Interviewer: A tryptophan sits on a helix beside a cysteine-bearing loop in our target, a 4Fe-4S ferredoxin-type domain-containing protein from the Terrabacteria group.

The target sequence is: MSHNGLLINYGWCSGCHSCELACRNAHGIPLEQWGIKLTQVGPFKLSEEQTEWDYVPVPTSLCDLCADRVAEGRKPACVHNCLTQCIEYGPLDELMQSMAAKGKKVTVYLP

The starting nanobody is: DVQLVESGGGLVQPGGSLRLSCAASESISSYHLMAWYRQGPGEQRELVAVIFNDGKTNYADSVKGRFTISRDNAKNMVYLLMSNLRPEDTAVYYCNRNHKLPWGQGTQVTVSS

Folding the sequences together gives this model.
């Protein structure tokens, strides 16, 4: 049976922190904790023409894939509120197909 | 390096409108998205509007219904039409591609009576 997870197309992430706030509001998470944490890779140069610089949303142990919202037929809060639409939710087999279509800078999380 | 030049800012009364422009020095047609950001005094830069290369758009809740992002790939231009402006919209506005390009100087928008 397939597990549900999150696809993070972090190559599209803008670093806006909307996922953190949406998750906190949906779960009542205290200000010093995160259900999903926006992390940063870089900036640093790979060459004269290329800089590595990404923001990567990373779920924490507090993430329950928004079980209550999903039970009501709604998307997880971080998925719904992502402005660049870089986060998807669903069964692993569907996420793997989406991952292949994205092509680069994508991860799948199974909390 | 691609250069981004923002323009169209100014002083406007509450309820007023402005149209911001962003000129890119290179073709933007291959970018998956372009976006407008803003930074108010003492605040972090925040994303306000996104336009994808297929024409779909997305907006921060604080500006939904008031701001419209558009792009003209033939002219390498991105626009932000701002209406029903509020004092809280006062900021320096920047365009970018999800922070991957060098930032331009921005254009100052000031909303005050």
């Amino acid at each position: 049976m397939s597990h549900n997870g999150l696809l993070i197309n972090y190559g599209w992430c803008s670093g806006c922190h909307s996922c953190e706030l949406a998750c906190r509001n949906a779960h009542g998470i205290p200000l010093e904790q995160w259900g999903i944490k926006l992390t940063q890779v870089g900036p640093f140069k790979l060459s004269e023409e290329q800089t590595e610089w990404d923001y990567v949303p990373v779920p924490t142990s507090l993430c329950d894939l928004c079980a209550d919202r999903v039970a009501e037929g709604r998307k997880p809060a971080c998925v719904h509120n992502c402005l660049t639409q870089c986060i998807e939710y669903g069964p692993l087999d569907e996420l793997m197909q989406s991952m292949a279509a994205k092509g680069k800078k994508v991860t799948v999380y199974l909390p | 390096d691609v250069q981004l030049v923002e323009s169209g800012g100014g002083l406007v009364q509450p309820g007023g409108s402005l149209r911001l422009s962003c000129a890119a020095s290179e073709s933007i047609s291959s970018y998956h998205l372009m976006a407008w950001y803003r930074q108010g005094p003492g605040e972090q830069r925040e994303l306000v509007a996104v336009i994808f290369n297929d024409g779909k758009t997305n907006y921060a809740d604080s500006v939904k219904g008031r701001f419209t992002i558009s792009r003209d790939n033939a002219k390498n231009m991105v626009y932000l039409l701002m209406s029903n402006l509020r004092p809280e919209d006062t900021a320096v506005y920047y365009c970018n591609r999800n922070h991957k390009l060098p930032w331009g100087q921005g254009t100052q928008v000031t909303v005050s009576s």

Where do they meet?

Designer: That tryptophan, the target's Trp12, touches the binder's His32. The binder's CDR2 and framework meet the target's Leu83 to Gln85, while CDR3 reaches its Gly11, Ser14 and Trp53 to Tyr55. Numbering is sequential along each chain, without an antibody scheme. All structures and binding effects here are computed, with nothing measured.

Interviewer: Take Leu33Phe in the binder's CDR1, where leucine rests on the target's Thr84.

Designer: The modelled interface improves. Phenylalanine keeps Thr84 and reaches the target's Trp12, probably because its broad ring can span both, although the binder's Asn98 loses touch with the target's Ser14. This becomes the working design.

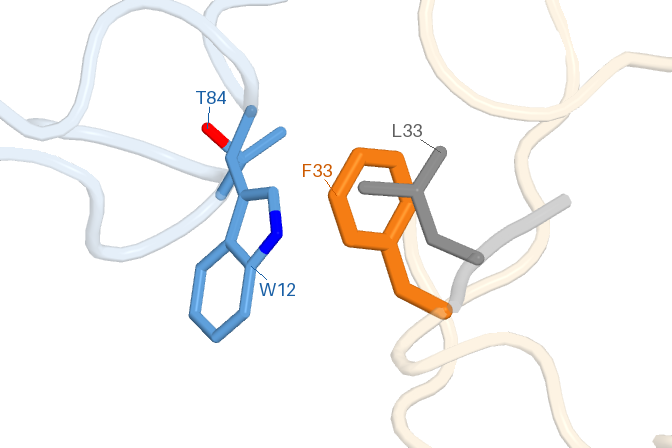
Leu33Phe beside the target's Trp12 and Thr84, with the old side chain gray, the new one orange and target residues blue. These views use one predicted model apiece and draw its polar contacts as dashes; the description keeps to bonds found in a majority of the models.

Interviewer: What about Tyr59Ser in CDR2? Tyrosine only grazes the target's Leu83.

Designer: It is expected to reduce affinity, so Tyr59 stays. Serine still brushes Leu83, and CDR3 even gains hydrogen bonds to the target's Cys13 and Ser14 backbone. The contacts don't explain the loss.

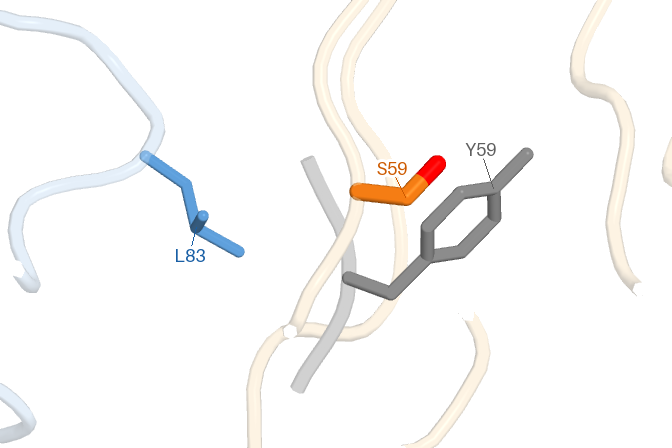
Tyr59Ser near the target's Leu83.

Interviewer: And Val50Ile/Phe52Asp, also in CDR2? Valine lies against the target's Leu83, phenylalanine against its Thr84 and Gln85.

Designer: This mutant is far less likely to bind, by the model, and has no reliable placement. Burying a charge where a ring sat could be costly, but isoleucine's extra bulk may also matter.

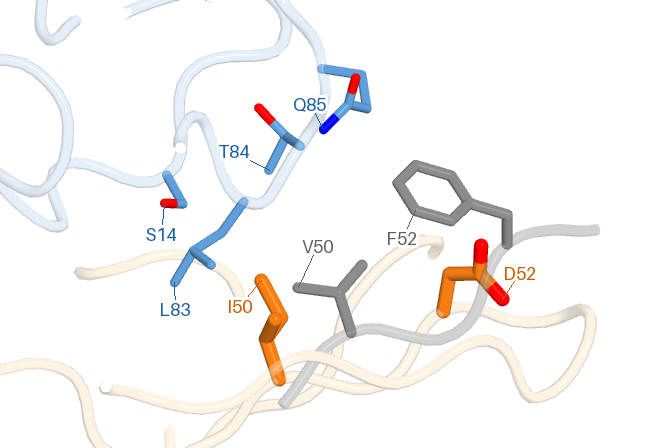
Val50Ile/Phe52Asp with the target's Ser14, Leu83, Thr84 and Gln85.

Interviewer: Suppose that valine beside the target's Leu83 changes alone, as Val50Met.

Designer: The modelled interface deteriorates sharply, leaving no trustworthy pose. Methionine is hydrophobic too, so its length may be the problem.

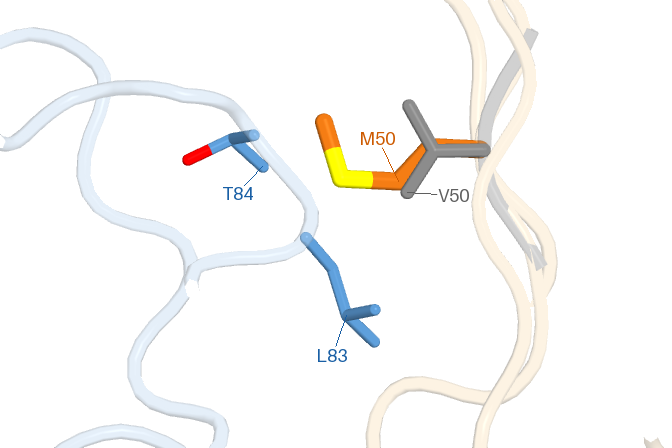
Val50Met beside the target's Leu83 and Thr84.

Interviewer: How about Asn58Leu? This CDR2 asparagine touches the target's Leu83 and hydrogen-bonds to its backbone.

Designer: That is predicted to be severely damaging, with the binder's position left uncertain. Leucine is similar in size but its side chain cannot hydrogen-bond, which suggests that the amide matters.

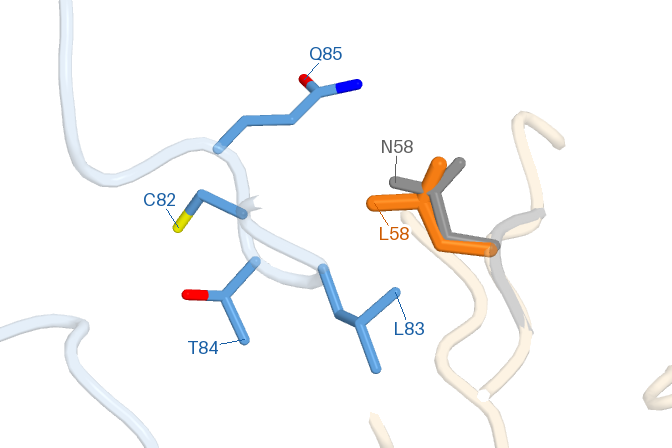
Asn58Leu with the target's Cys82 to Gln85.

Interviewer: Consider Phe33Ser/Tyr59Leu. Phenylalanine spans the target's Trp12 and Thr84, and tyrosine skims its Leu83.

Designer: A large drop in affinity is expected, and no dependable complex emerges. Serine is probably too small to cover that surface, though the other edit could contribute.

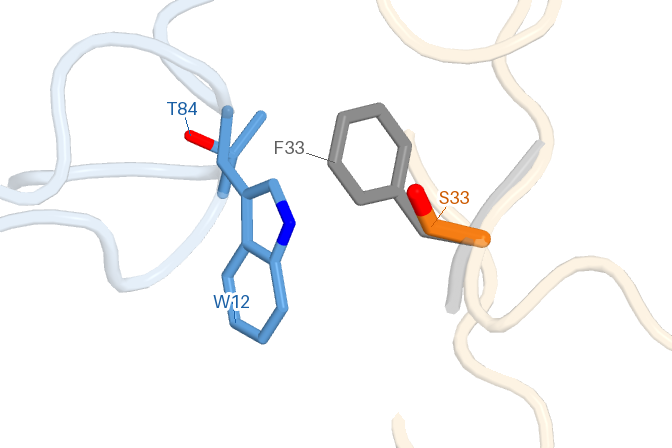
Phe33Ser beside the target's Trp12 and Thr84.

Interviewer: And Phe33Ser/Tyr59Met, replacing the same rings with the same contacts?

Designer: Again the mutant is much less likely to bind, by the model, and lacks a settled pose. The shared serine is a suspect, but both mutants also lose Tyr59, whose replacement alone is unfavorable. The working design keeps both rings.

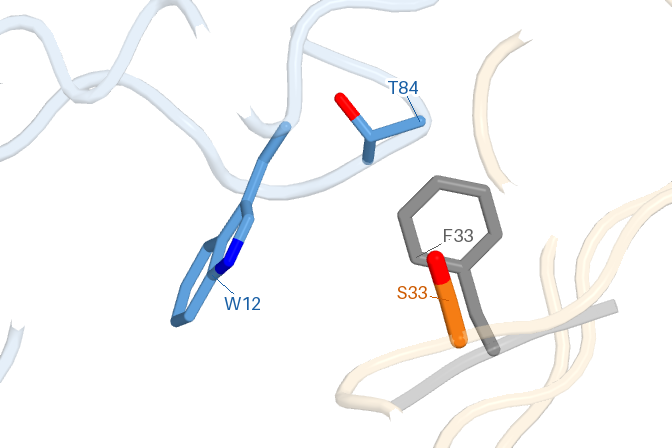
Phe33Ser, from Phe33Ser/Tyr59Met, with the target's Trp12 and Thr84.

Interviewer: What does Phe52Ile do to the ring's contact with the target's Thr84 and Gln85?

Designer: It is predicted to be tolerated, with no clear gain, so Phe52 stays. Isoleucine touches both residues, suggesting that aromaticity is optional. The binder's His32 and Lys100 gain hydrogen bonds to the target's Thr84 and Trp53 backbone, while its Val50 leaves the target's Leu83 and its Asn98 loses a bond to the target's Gly11.

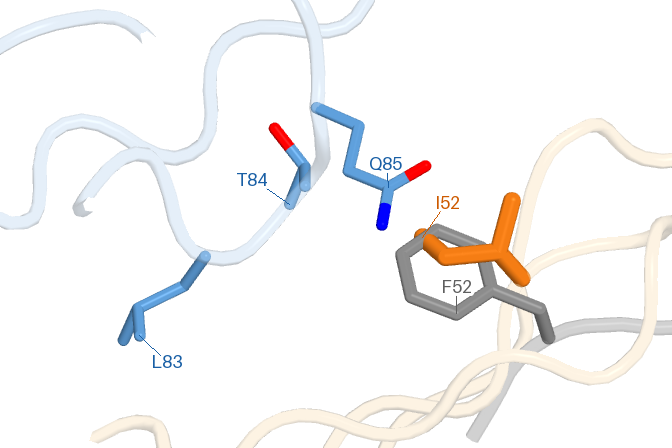
Phe52Ile with the target's Leu83, Thr84 and Gln85.

Interviewer: In CDR3, take Asn98Asp. Asparagine bonds to the target's Gly11 backbone and touches its Trp12.

Designer: The modelled interface is about as good as before, and the edit isn't kept. Aspartate makes no lasting target contact, while the binder's Lys100 settles against the target's Trp53. Asparagine's contacts apparently add little, or are compensated.

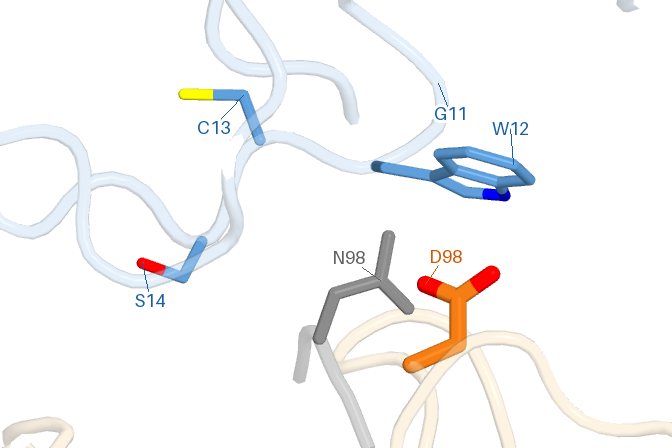
Asn98Asp beside the target's Gly11 to Ser14.

Interviewer: What about His32Arg/Asn98Tyr? Both old residues touch the target's Trp12, and asparagine has that Gly11 bond.

Designer: The pair is expected to enhance affinity greatly and joins the working design. Arginine keeps Trp12 and bonds to the target's Thr84 backbone. Tyrosine bonds to Gly11 and lies along the target's Trp12, Cys13 and Ser14. The binder's His99 trades the target's Trp53 and Tyr55 for Gly15 and a backbone bond with Ser14. The binder's Lys100 bonds to the Trp53 backbone and escapes the like charge of the target's Lys105. Longer side chains that both pack and hydrogen-bond plausibly help, but neither edit can be credited alone.

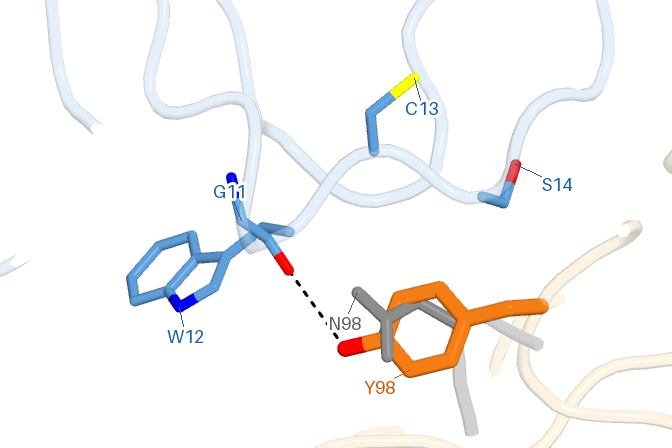
Asn98Tyr beside the target's Gly11 to Ser14.

Interviewer: Now Phe52Leu/Lys100Gln. Phenylalanine covers the target's Thr84 and Gln85, while lysine rests on its Trp53 and bonds to that backbone.

Designer: The modelled interface deteriorates badly, with no convincing arrangement. Since isoleucine is tolerated at 52 earlier, losing lysine's reach and charge may be responsible, but leucine's different branching could be too.

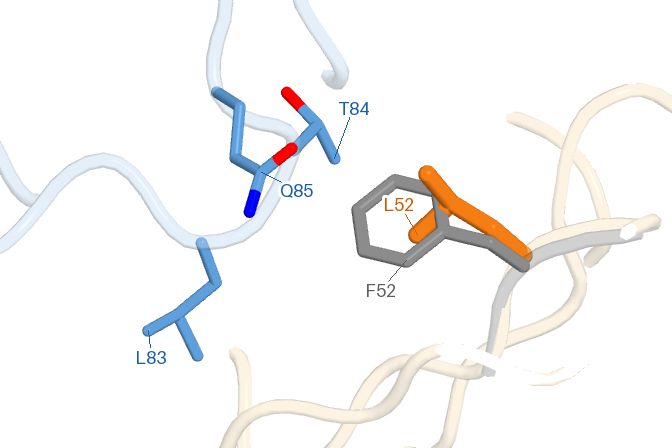
Phe52Leu with the target's Leu83, Thr84 and Gln85.

Interviewer: And Val50Thr, at the valine touching the target's Leu83?

Designer: The prediction is heavily damaging, and the pose becomes unreliable. Threonine nearly matches valine's shape, so a hydroxyl is probably unwelcome here. Together with methionine, it suggests that both size and hydrophobicity matter.

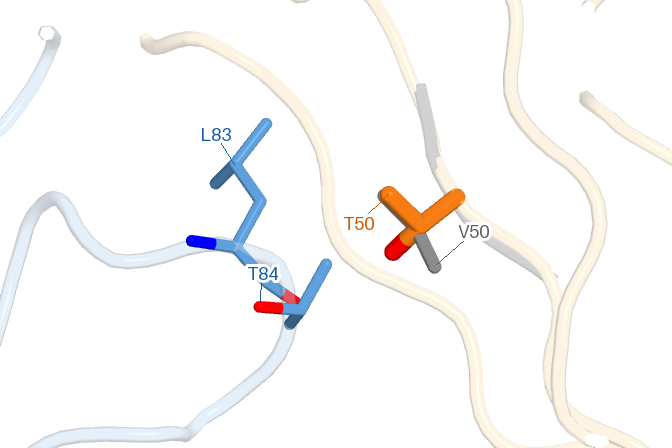
Val50Thr beside the target's Leu83 and Thr84.

Interviewer: Take Arg32Ile/Val50Leu. Arginine contacts the target's Trp12 and Thr84 backbone, and valine its Leu83.

Designer: Binding is far less likely, by the model, which cannot place this mutant with confidence. Isoleucine cannot supply arginine's hydrogen bond, and leucine may crowd position 50. Either could suffice.

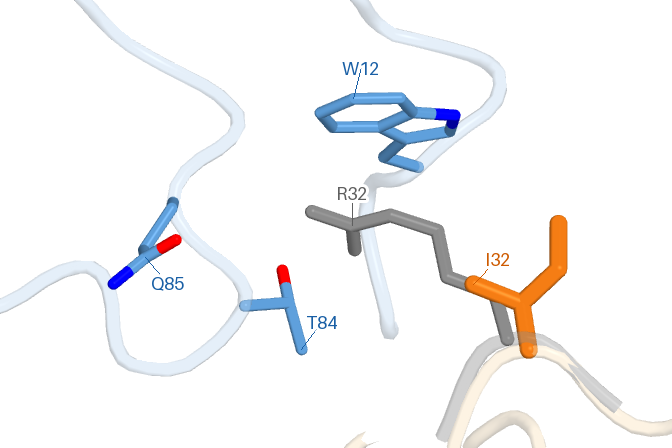
Arg32Ile with the target's Trp12, Thr84 and Gln85.

Interviewer: How does Asn58Leu/Arg97Ala fare? Asparagine holds the target's Leu83 backbone, and the CDR3 arginine just brushes its Ser14.

Designer: It is expected to reduce affinity steeply, and no credible pose remains. Asn58Leu alone does likewise in an earlier design, so we learn little about Arg97.

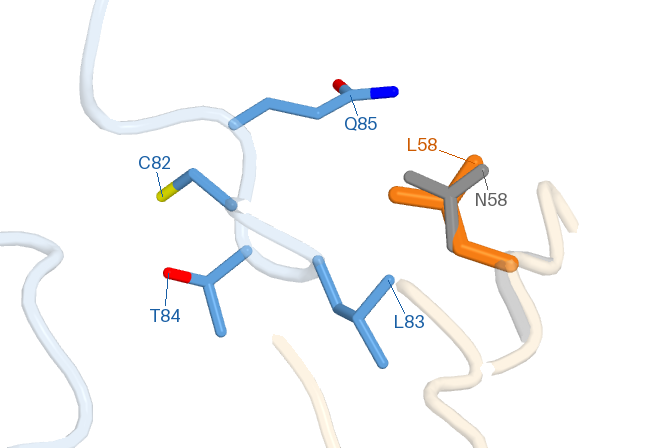
Asn58Leu, from Asn58Leu/Arg97Ala, with the target's Cys82 to Gln85.

Interviewer: What about Phe52Thr, replacing the ring over the target's Thr84 and Gln85?

Designer: It is predicted to be very damaging, leaving the docking in doubt. Threonine branches like the tolerated isoleucine but is smaller and polar, so this spot seems to need hydrophobic bulk.

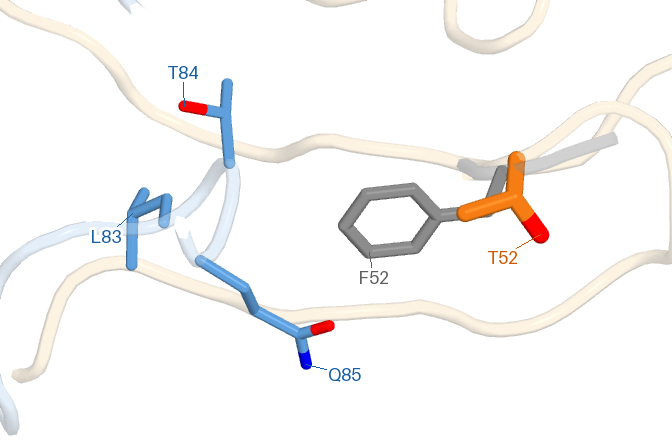
Phe52Thr with the target's Leu83, Thr84 and Gln85.

Interviewer: And Arg97Tyr/His99Ser? Arginine grazes the target's Ser14, while histidine pairs backbones with it and touches the target's Gly15.

Designer: The modelled interface deteriorates greatly, with no well-defined complex. Serine could still pair backbones, so lost packing or a reshaped CDR3 may be responsible. The edits can't be separated.

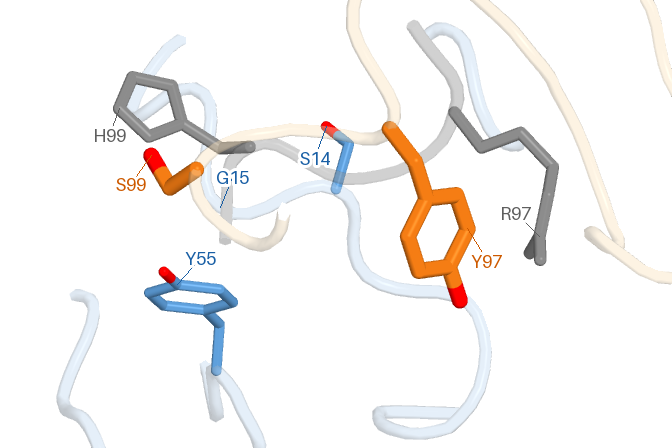
Arg97Tyr/His99Ser with the target's Ser14, Gly15 and Tyr55.

Interviewer: Consider Arg32Leu/Tyr98Phe. Arginine touches the target's Trp12 and bonds to its Thr84, while tyrosine bonds to its Gly11 and covers Trp12 to Ser14.

Designer: This mutant is much less likely to bind, by the model. Both new residues touch Trp12, and phenylalanine touches Gly11, but the hydrogen bonds vanish along with the Cys13 and Ser14 contacts. The polar tips probably anchor these side chains, though their separate shares are unknown.

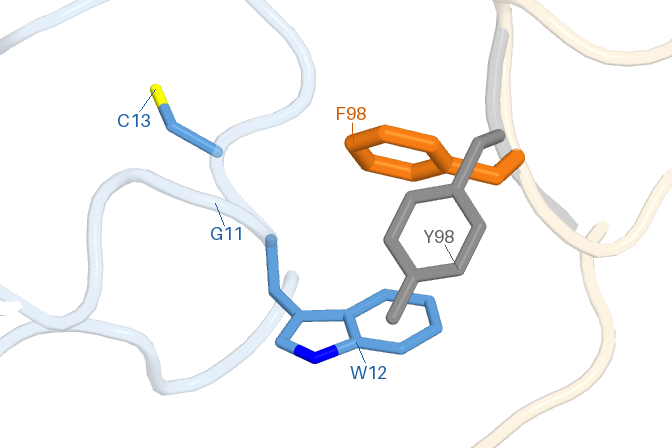
Tyr98Phe beside the target's Gly11, Trp12 and Cys13.

Interviewer: What happens with His99Val, where histidine has the backbone bond to the target's Ser14 and touches its Gly15?

Designer: The edit is predicted to be advantageous and enters the working design. Valine preserves both contacts and adds packing against the target's Ser14 and Tyr55. A compact hydrophobic side chain seems to fit there, and the backbone bond needs no histidine ring.

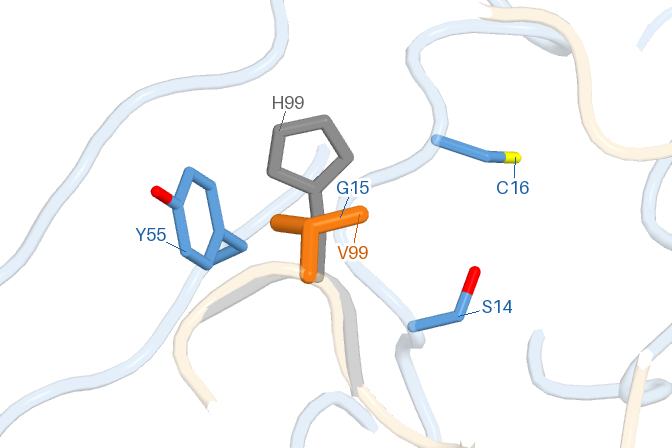
His99Val with the target's Ser14, Gly15, Cys16 and Tyr55.

Interviewer: And Phe33Trp? In this working design, phenylalanine rests on just the target's Thr84.

Designer: The modelled interface deteriorates markedly, so Phe33 stays. Tryptophan touches the target's Trp12, Ser14 and Thr84 and bonds to the Trp12 backbone, and the binder's Lys100 reaches the target's Tyr55. But the binder's Arg32 and Tyr98 lose their hydrogen bonds, and its Val99 stops packing against Ser14. The larger ring probably gains contacts by displacing its neighbors.

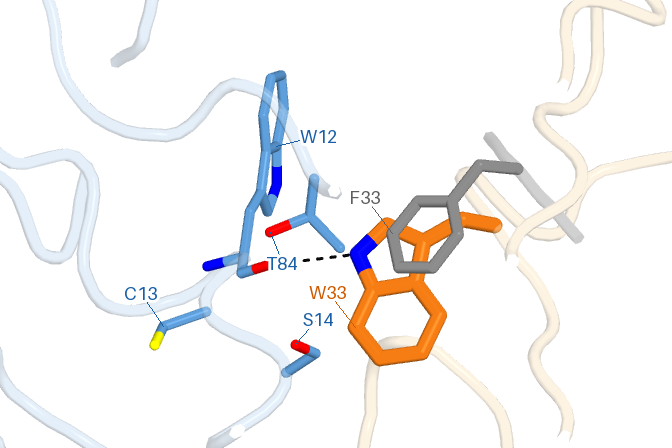
Phe33Trp with the target's Trp12, Cys13, Ser14 and Thr84.

Interviewer: Which design comes out best overall?

Designer: The one carrying His32Arg/Leu33Phe/Asn98Tyr/His99Val. It has a confidently modelled interface and is far more likely to bind than the start, by the model.

Its sequence is: DVQLVESGGGLVQPGGSLRLSCAASESISSYRFMAWYRQGPGEQRELVAVIFNDGKTNYADSVKGRFTISRDNAKNMVYLLMSNLRPEDTAVYYCNRYVKLPWGQGTQVTVSS

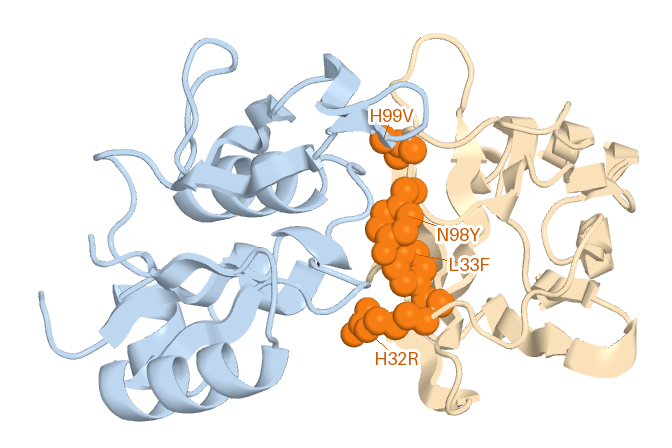
The whole final complex, with the target pale blue, the binder pale orange and side chains that differ from the start as orange spheres.

Interviewer: So what does this target want from a binder?

Designer: Around the target's Trp12, the predictions favor Arg32 and Tyr98 together, combining packing with hydrogen bonds to the target's Thr84 and Gly11 backbone. They favor mid-sized Phe33 against Thr84, and compact Val99 by the target's Ser14, Gly15 and Tyr55, with Lys100 retained at its Trp53.

Around the target's Leu83, they favor small hydrophobic Val50, the amide of Asn58 and the ring of Tyr59, with phenylalanine or isoleucine at 52 over the target's Thr84 and Gln85. The binder's framework residues Leu47 and Asp61, never varied, meet the target's Cys16 and Leu83, and its His80, respectively.

The predictions argue against longer or polar residues at 50, small polar ones at 52, removing the hydrogen-bonding group at 58 or those at 32 and 98 together, and a ring at 33 so large that its neighbors lose their hold.